A binder for this ATP-binding protein from Chlorobiaceae faced a surface of mixed chemistry. Its helices displayed leucines and a phenylalanine close to glutamates, asparagines and basic residues, so covering the greasy patches also meant accommodating polar groups that would otherwise be in water.

The target sequence was: MTCSLSEITISADLEKLYLLNGFIVHYAEASGCDMTGINRVLLAVEEAFVNICRYAYPGHKGEVTVSCCLENGSLVVVFADKGIPFNMLSVPDPDISIGMDERSPGGLGIHFIRKLTSSVLYSRENGSNVLTLKFSCIRTTE

The starting minibinder, 81 residues long, was: QRFGFKFSEENYRSFLRLFVLVISTYLEEQGDTSFSELMRKPVVEFTPEERQAAFDFFESIKEKDPERIEEIMRDLLDPSR

Folding the sequences together gives this model.
């Protein structure tokens, strides 16, 4: 099973997030995700992209490639960037009860990525950061 | 400082995203698509007016149907899968 049937490449720039959202919605709808599932995917995808934009390319705006595929009835979304090595999943959640200034990467957003996905994995492959999100949002008609 | 605690921009966005998800889930159950366009817009692109509208709407549905809103929130925040 191939995990690269459809993809988009955009700069790591928050002004491009609407393009990513459009790509995700189109793919998820065509794949049979219901509205609640699409909303969960969009929320997790936005959090991941914001972290890449903030941390992958210090001082410039490199590229991010986002791929979608179906794997065993799950929607799989893969982010790849050639930025500096950075595992957003290794950042501990901040203690929000003290109102911390959120200079640290991935604070509360990483919690939501974990909550909204059935799995999330990071690897560094061939000079790229690779973040894989899996969602159990595909409805089976039978 | 609407909530009595200082929020970073990242934490504020995360709370706003949670509220948008609760709203969309509730309206979808009602068959109401009136919020669907804003729901697909990235939260980082919300205007101050759109942010306020989302908060106001969340408060209104929470007041109207608190048991259902609590259930949706509980499900979304439940760490178990």
């Amino acid at each position: 099973m191939t995990c690269s049937l459809s993809e988009i490449t955009i700069s790591a720039d928050l002004e491009k997030l609407y393009l990513l959202n459009g790509f995700i919605v189109h793919y998820a709808e065509a794949s049979g995700c219901d509205m609640t599932g699409i909303n969960r995917v969009l929320l997790a995808v936005e959090e991941a992209f914001v972290n890449i934009c903030r941390y992958a390319y210090p001082g410039h705006k490199g590229e991010v490639t986002v791929s979608c595929c179906l794997e065993n009835g799950s929607l799989v979304v893969v982010f790849a960037d050639k930025g500096i090595p950075f595992n957003m999943l290794s950042v501990p959640d901040p203690d929000i009860s003290i109102g911390m200034d959120e200079r640290s990467p991935g604070g509360l957003g990483i919690h939501f990525i974990r909550k909204l996905t059935s799995s999330v994995l990071y690897s560094r492959e061939n000079g790229s950061n690779v973040l894989t999100l899996k969602f159990s949002c595909i409805r089976t008609t039978e | 400082q609407r909530f009595g605690f200082k929020f970073s921009e990242e934490n504020y966005r995360s709370f706003l995203r949670l509220f948008v998800l609760v709203i969309s889930t509730y309206l979808e159950e009602q068959g109401d698509t009136s919020f669907s366009e804003l729901m697909r817009k990235p939260v980082v692109e919300f205007t101050p007016e759109e942010r306020q509208a989302a908060f106001d709407f969340f408060e209104s549905i929470k007041e109207k149907d608190p048991e259902r809103i609590e259930e949706i929130m509980r499900d979304l925040l439940d760490p178990s899968r």

All structures and binding changes here were computed predictions, and none was measured. Each round modified the incumbent, the best design up to that point.

When R17Q was introduced in round 1, predicted binding improved, and the variant became the incumbent. Binder Arg17, in helix 1, had formed salt bridges with target Glu46 and Glu47. The glutamine packed against target Phe112 instead, while binder Arg13 paired with Glu47. A neutral side chain may have suited this hydrophobic border better, with a nearby arginine supplying the charge.

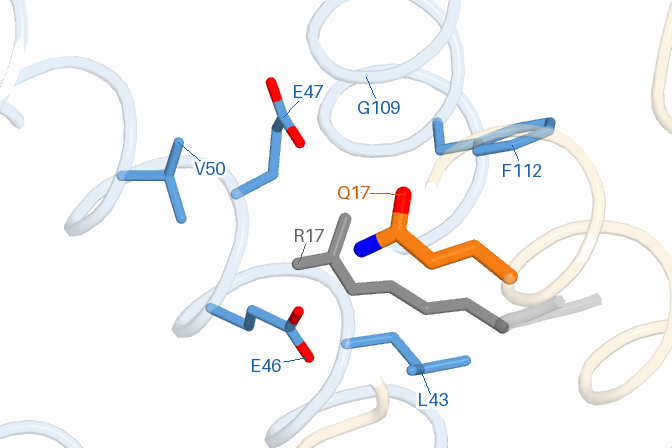
R17Q near target Glu46, Glu47 and Phe112, with the old side chain gray, the new one orange and target residues blue. Here and below, any dashes link polar atoms that lie close in one sampled model; some don't hold up in repeat predictions, and the text doesn't count them.

Per the model, binding after F5L, V44R and P79I in round 2 moved sharply downward, with no reliable placement of the binder. These loop positions had touched target Met100, Glu46 and Asp93, respectively. Without a trustworthy structure the cause remained unclear, and the incumbent stayed.

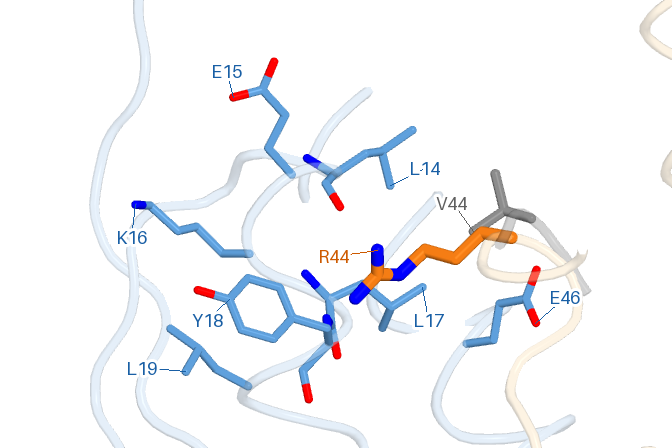
V44R laid onto the earlier design's pose, near target Leu17, Tyr18 and Glu46.

Round 3's combination of T33W, D78E and R81D was predicted to be affinity-neutral and was set aside. The binder shifted, its Trp33 found target Met35, and its Glu78 added a backbone hydrogen bond with target His111. At the binder's tail, Asp81 lost the arginine's bonds to the backbone of target Arg114, Thr117 and Ser118. Gains and losses may have cancelled.

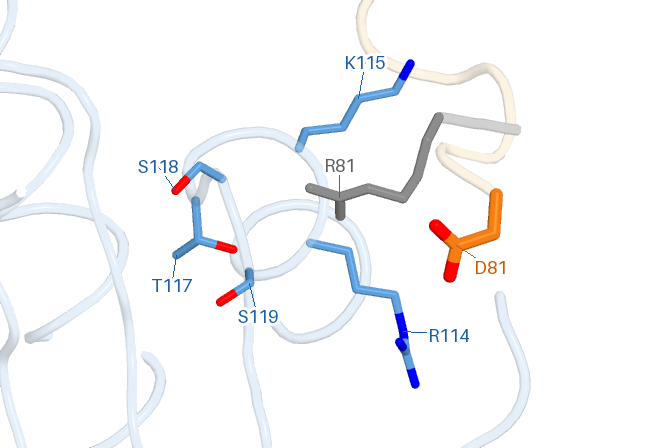
R81D near target Arg114, Thr117 and Ser118.

With S14D, V43I and V44A engineered in for round 4, the target was predicted to find the binder a tighter partner, and all three were kept. Binder Asp14 extended the serine's contact with target Leu108 to Gly106. In the binder's loop, Ile43 added packing on target Leu43, while Ala44 gave up packing on target Glu46. Both loop positions retained their backbone hydrogen bonds to that glutamate. No replacement could be credited individually.

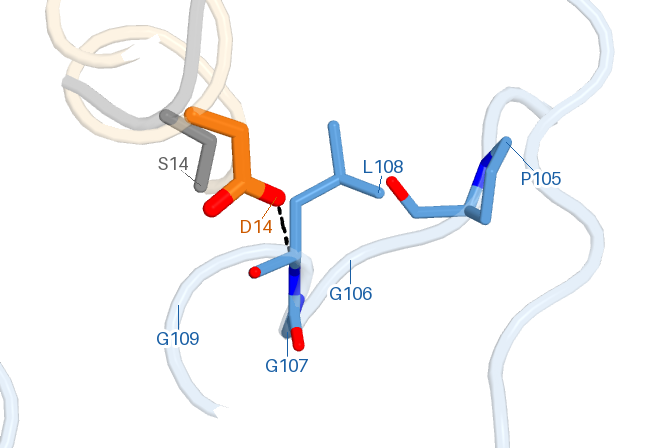
S14D beside target Gly106 and Leu108.

Round 5 modified the binder through G4K, and its predicted affinity held steady. The glycine had lacked a stable contact, whereas the lysine lay against target Asp101 and formed a backbone-to-backbone hydrogen bond with it. Binder Phe3 gained contact with target Met100 as binder Phe15 lost it, perhaps an even exchange. The incumbent remained.

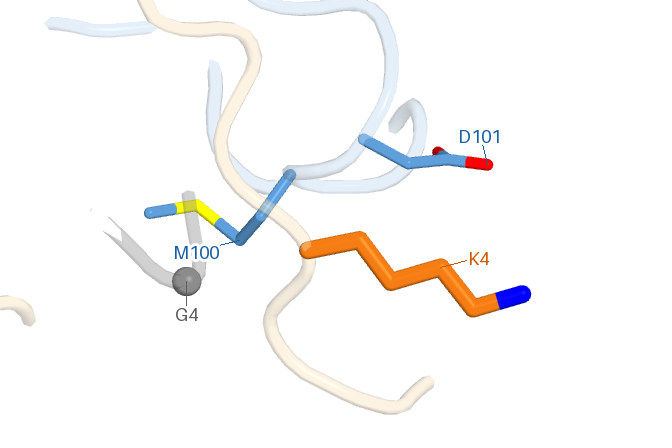
G4K near target Met100 and Asp101, with the old binder laid onto the new pose.

When P79L was introduced in round 6, modelled binding was about the same, so it was not adopted. Leucine rested on target Ile96 just as proline had, suggesting that either nonpolar group could serve. Target Lys115 gained a salt bridge with binder Asp75 but lost its backbone bond with binder Asp78.

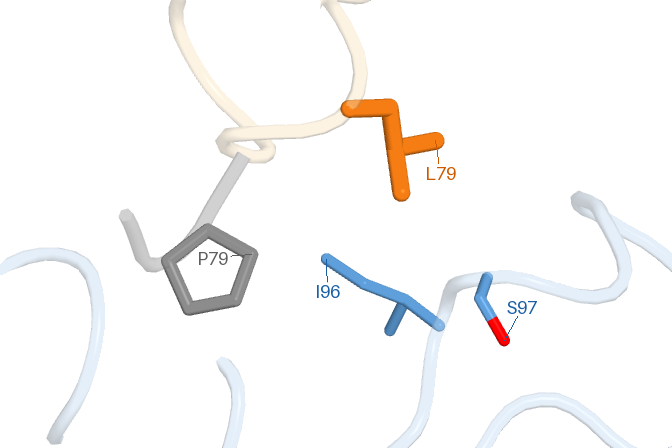
P79L near target Ile96, with the old binder laid onto the new pose.

In round 7, computed binding after L21V and L77I fell steeply, and the pair was dropped. Binder Leu21 had reached from helix 1 to target Leu43, Phe112 and Leu116, but the shorter valine only grazed Leu43. Binder Ile77 preserved the leucine's contact with target Ile96. Lost hydrophobic coverage at position 21 was the likelier cause, although it was not tested alone.

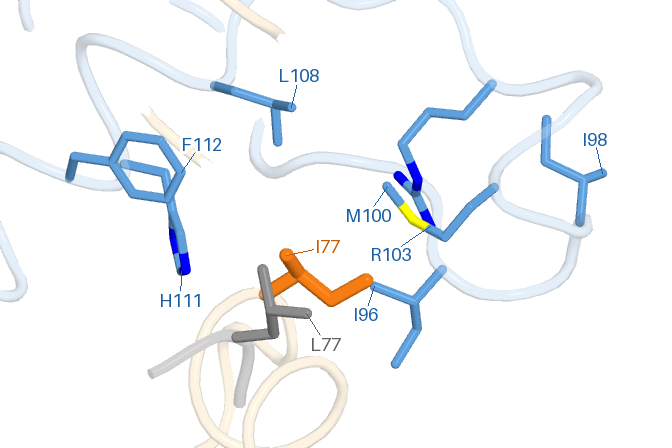
L77I near target Ile96, Leu108 and Phe112.

The T25E, E28P and P42A variant of round 8 was strongly affinity-reducing in the model, which could not settle on a bound arrangement. Binder Thr25 and Glu28 had engaged target Arg40, and binder Pro42 had rested on target Leu17 and Asn21. Proline might have disrupted helix 1, but that remained conjecture. The variant was discarded.

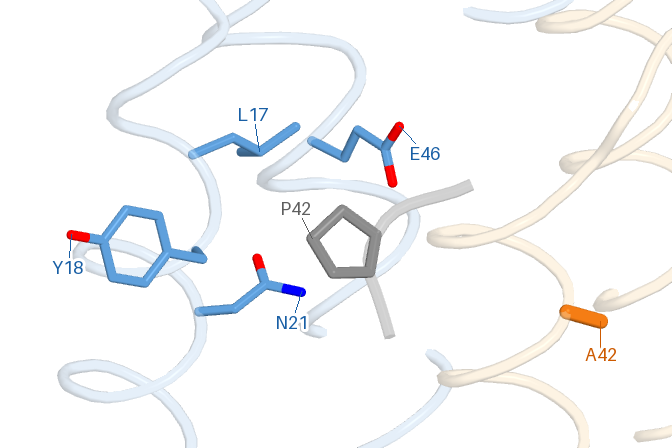
P42A laid onto the earlier design's pose, near target Leu17 and Asn21.

Given R40Y and E45A in round 9, the binder was expected to be an essentially unchanged partner, and the incumbent stood. In helix 2, binder Tyr40 traded the arginine's salt bridge with target Glu29 for broader packing across Val25, Met35, Ile38 and Leu42. Binder Ala45 settled against target Tyr18, which the glutamate had only brushed. Added nonpolar contact may have offset the lost charge pairing.

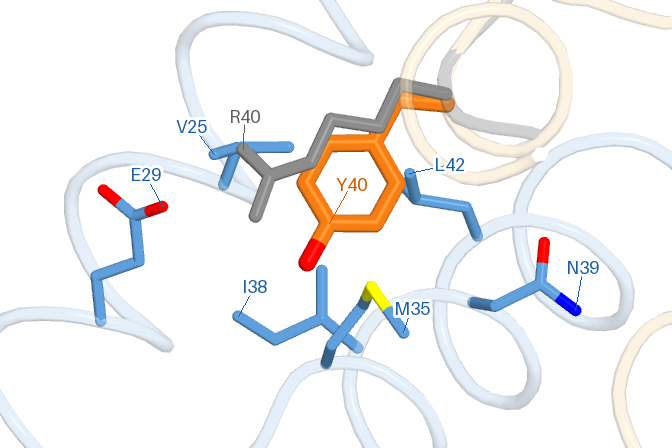
R40Y among target Val25, Glu29, Met35, Ile38 and Leu42.

Round 10 altered the binder through E45Q, and predicted affinity stayed level. The glutamine exchanged a glancing contact with target Tyr18 for a hydrogen bond to the backbone of target Leu14. A bond at this seemingly peripheral position may have been worth little more than one to water. It was not carried forward.

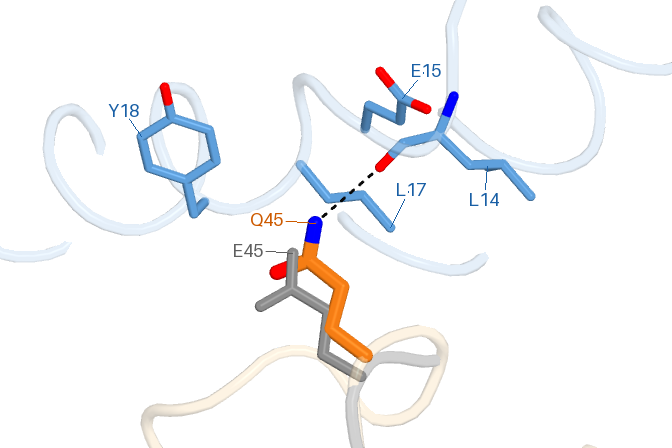
E45Q near target Leu14 and Tyr18.

When R13F and E45D entered in round 11, predicted binding declined, and both were rejected. Binder Phe13 lay against target Glu46 but could not reproduce the arginine's salt bridge with Glu47. Binder Asp45 remained as marginal to target Tyr18 as the glutamate had been. The missing positive charge beside an acidic patch was the more plausible explanation.

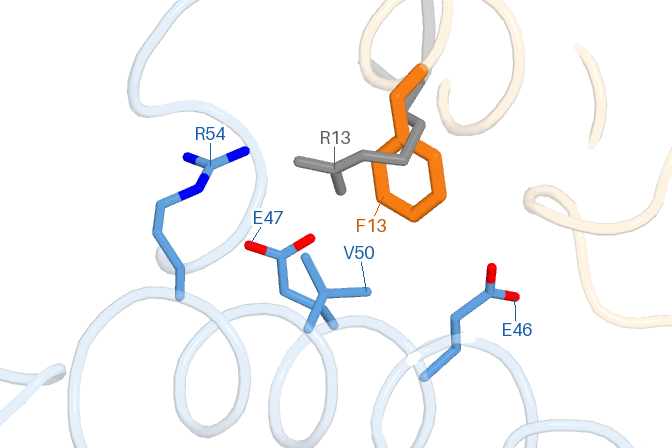
R13F near target Glu46 and Glu47.

Per the model, binding after E28Q and D78S in round 12 moved upward, giving a new incumbent. Binder Glu28 had paired with target Arg40 but also sat near the like-charged Asp34. Glutamine surrendered the salt bridge and hydrogen-bonded to target Asp34 and Thr36, plausibly relieving repulsion. Binder Ser78 bonded to target Lys115 through its side chain, where aspartate had used backbone. Their separate contributions were unresolved.

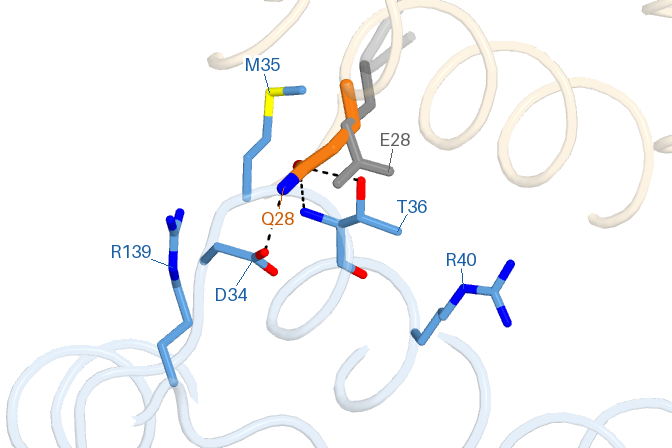
E28Q near target Asp34, Thr36 and Arg40.

Round 13's pairing of G4K and L27F was predicted to enhance affinity and was adopted. The old binder residues had only skimmed target Asp101 and Met35, and neither new one made a lasting contact. Elsewhere, binder Gln17 and Val20 gained packing on target Leu43, and binder Ser36 on target Met35. Direct contacts did not explain the gain, and G4K alone had been neutral in an earlier incumbent.

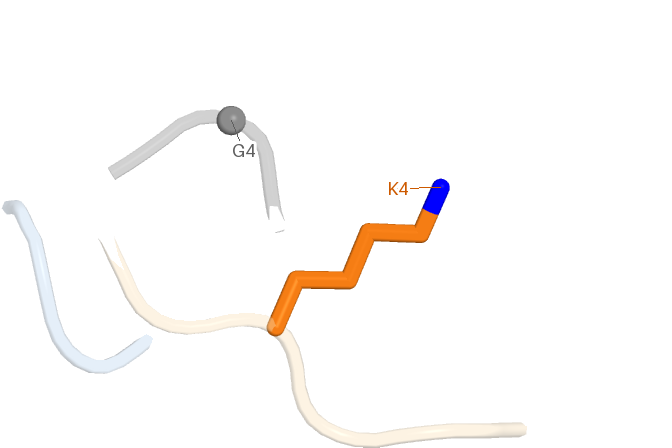
G4K with the old binder laid onto the new pose and no target residue close enough to be drawn.

With N11S and S78N built in for round 14, the target was predicted to find a much looser partner, so neither was kept. Binder Ser11 made a new contact with target Pro105. Binder Asn78 touched target Ile96 and kept a backbone bond with Lys115, but lost the serine's side-chain bond. That loss may have mattered, as may the loss of binder helix 2 bonds to target Thr36 and Asn39.

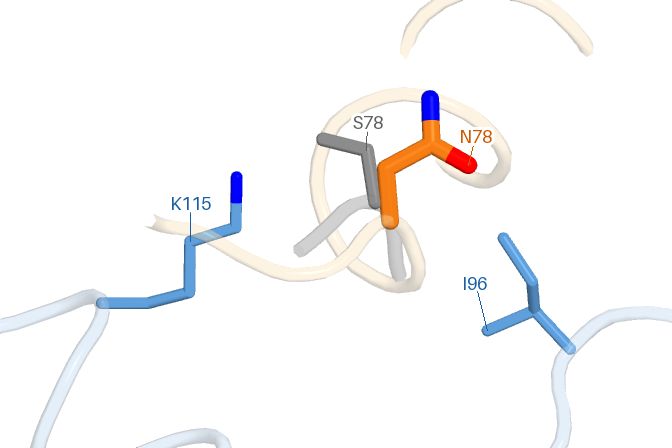
S78N near target Ile96 and Lys115.

Round 15 changed the binder through L76S, and its computed affinity fell substantially, leaving the incumbent in place. The backbone bond from this helix 4 position to target His111 survived, yet binder residues 36 to 38 lost contacts with target Met35, Thr36 and Asn39. Such distant effects suggested that the leucine supported the binder's own fold.

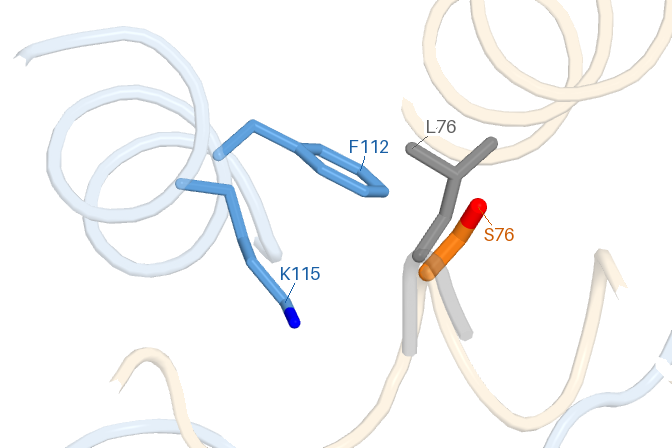
L76S near target Phe112 and Lys115.

When S36T and L77F were introduced in round 16, modelled binding declined markedly, and the pair was abandoned. Binder Thr36 still touched target Met35 but lacked the serine's hydrogen bond to target Thr36. Binder Phe77 packed on target Leu108 as leucine had. Backbone bonds from binder Leu38 and Met39 to target Asn39 also vanished, so added bulk at either position may have unseated helix 2.

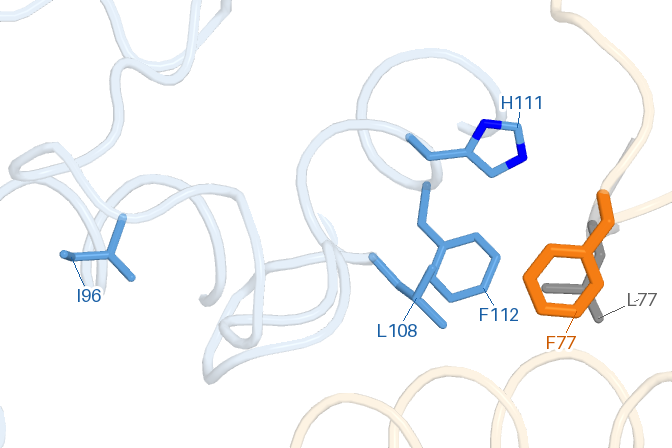
L77F near target Leu108, His111 and Phe112.

In round 17, predicted binding after M39L and P79L moved far downward, and the incumbent was retained. Binder Met39 had spanned target Asn39, Leu42, Leu43 and Glu46, with backbone bonds to Asn21 and Asn39. The branched leucine kept only the packing on Asn39 and Leu43. Binder Leu79 touched target Asp93, whereas proline had grazed His111 and Lys115. Since P79L had been neutral in an earlier incumbent, losing methionine's flexible reach was the stronger suspect.

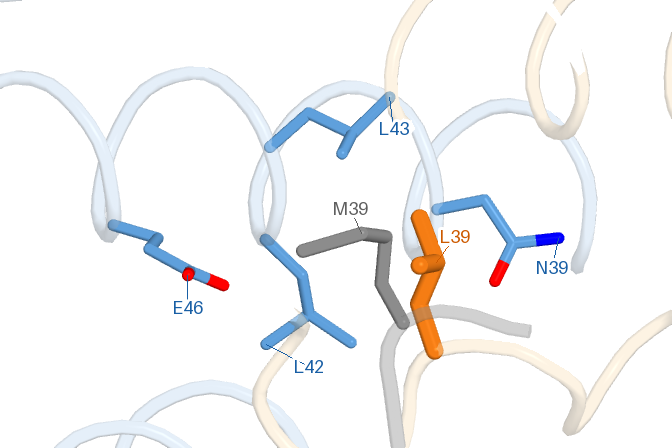
M39L near target Asn39, Leu42, Leu43 and Glu46.

The best design was therefore that of round 13, carrying G4K, S14D, Q at position 17 (R17Q), L27F, E28Q, V43I, V44A and D78S. It had a confidently modelled interface and was predicted to bind far better than the start.

Its sequence was: QRFKFKFSEENYRDFLQLFVLVISTYFQEQGDTSFSELMRKPIAEFTPEERQAAFDFFESIKEKDPERIEEIMRDLLSPSR

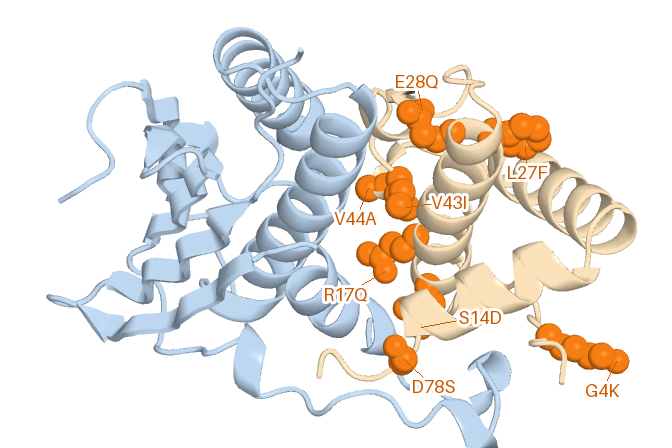
The whole final complex, with the target pale blue, the binder pale orange and side chains that differ from the start as orange spheres.

The predictions favored covering target Leu43, Phe112 and Leu116 with a full-length leucine at binder position 21, flanked by neutral Gln17, and laying binder Met39 across target Leu42 and Leu43. The acidic Glu46 and Glu47 of the target were served by binder Arg13, with the backbone of binder residues 43 and 44 also holding Glu46. At the edges, the favored designs placed neutral Gln28 and small Ser36 by target Thr36, and Ser78 by target Lys115, while keeping binder Leu76 and Leu77.

The predictions argued against shortening or branching the central hydrophobic side chains, removing the charge at binder position 13, putting proline within helix 1, or disturbing helix 2's backbone bonds to target Asn39. Most of these cautions rested on grouped replacements; only the benefit of R17Q and the cost of L76S were isolated.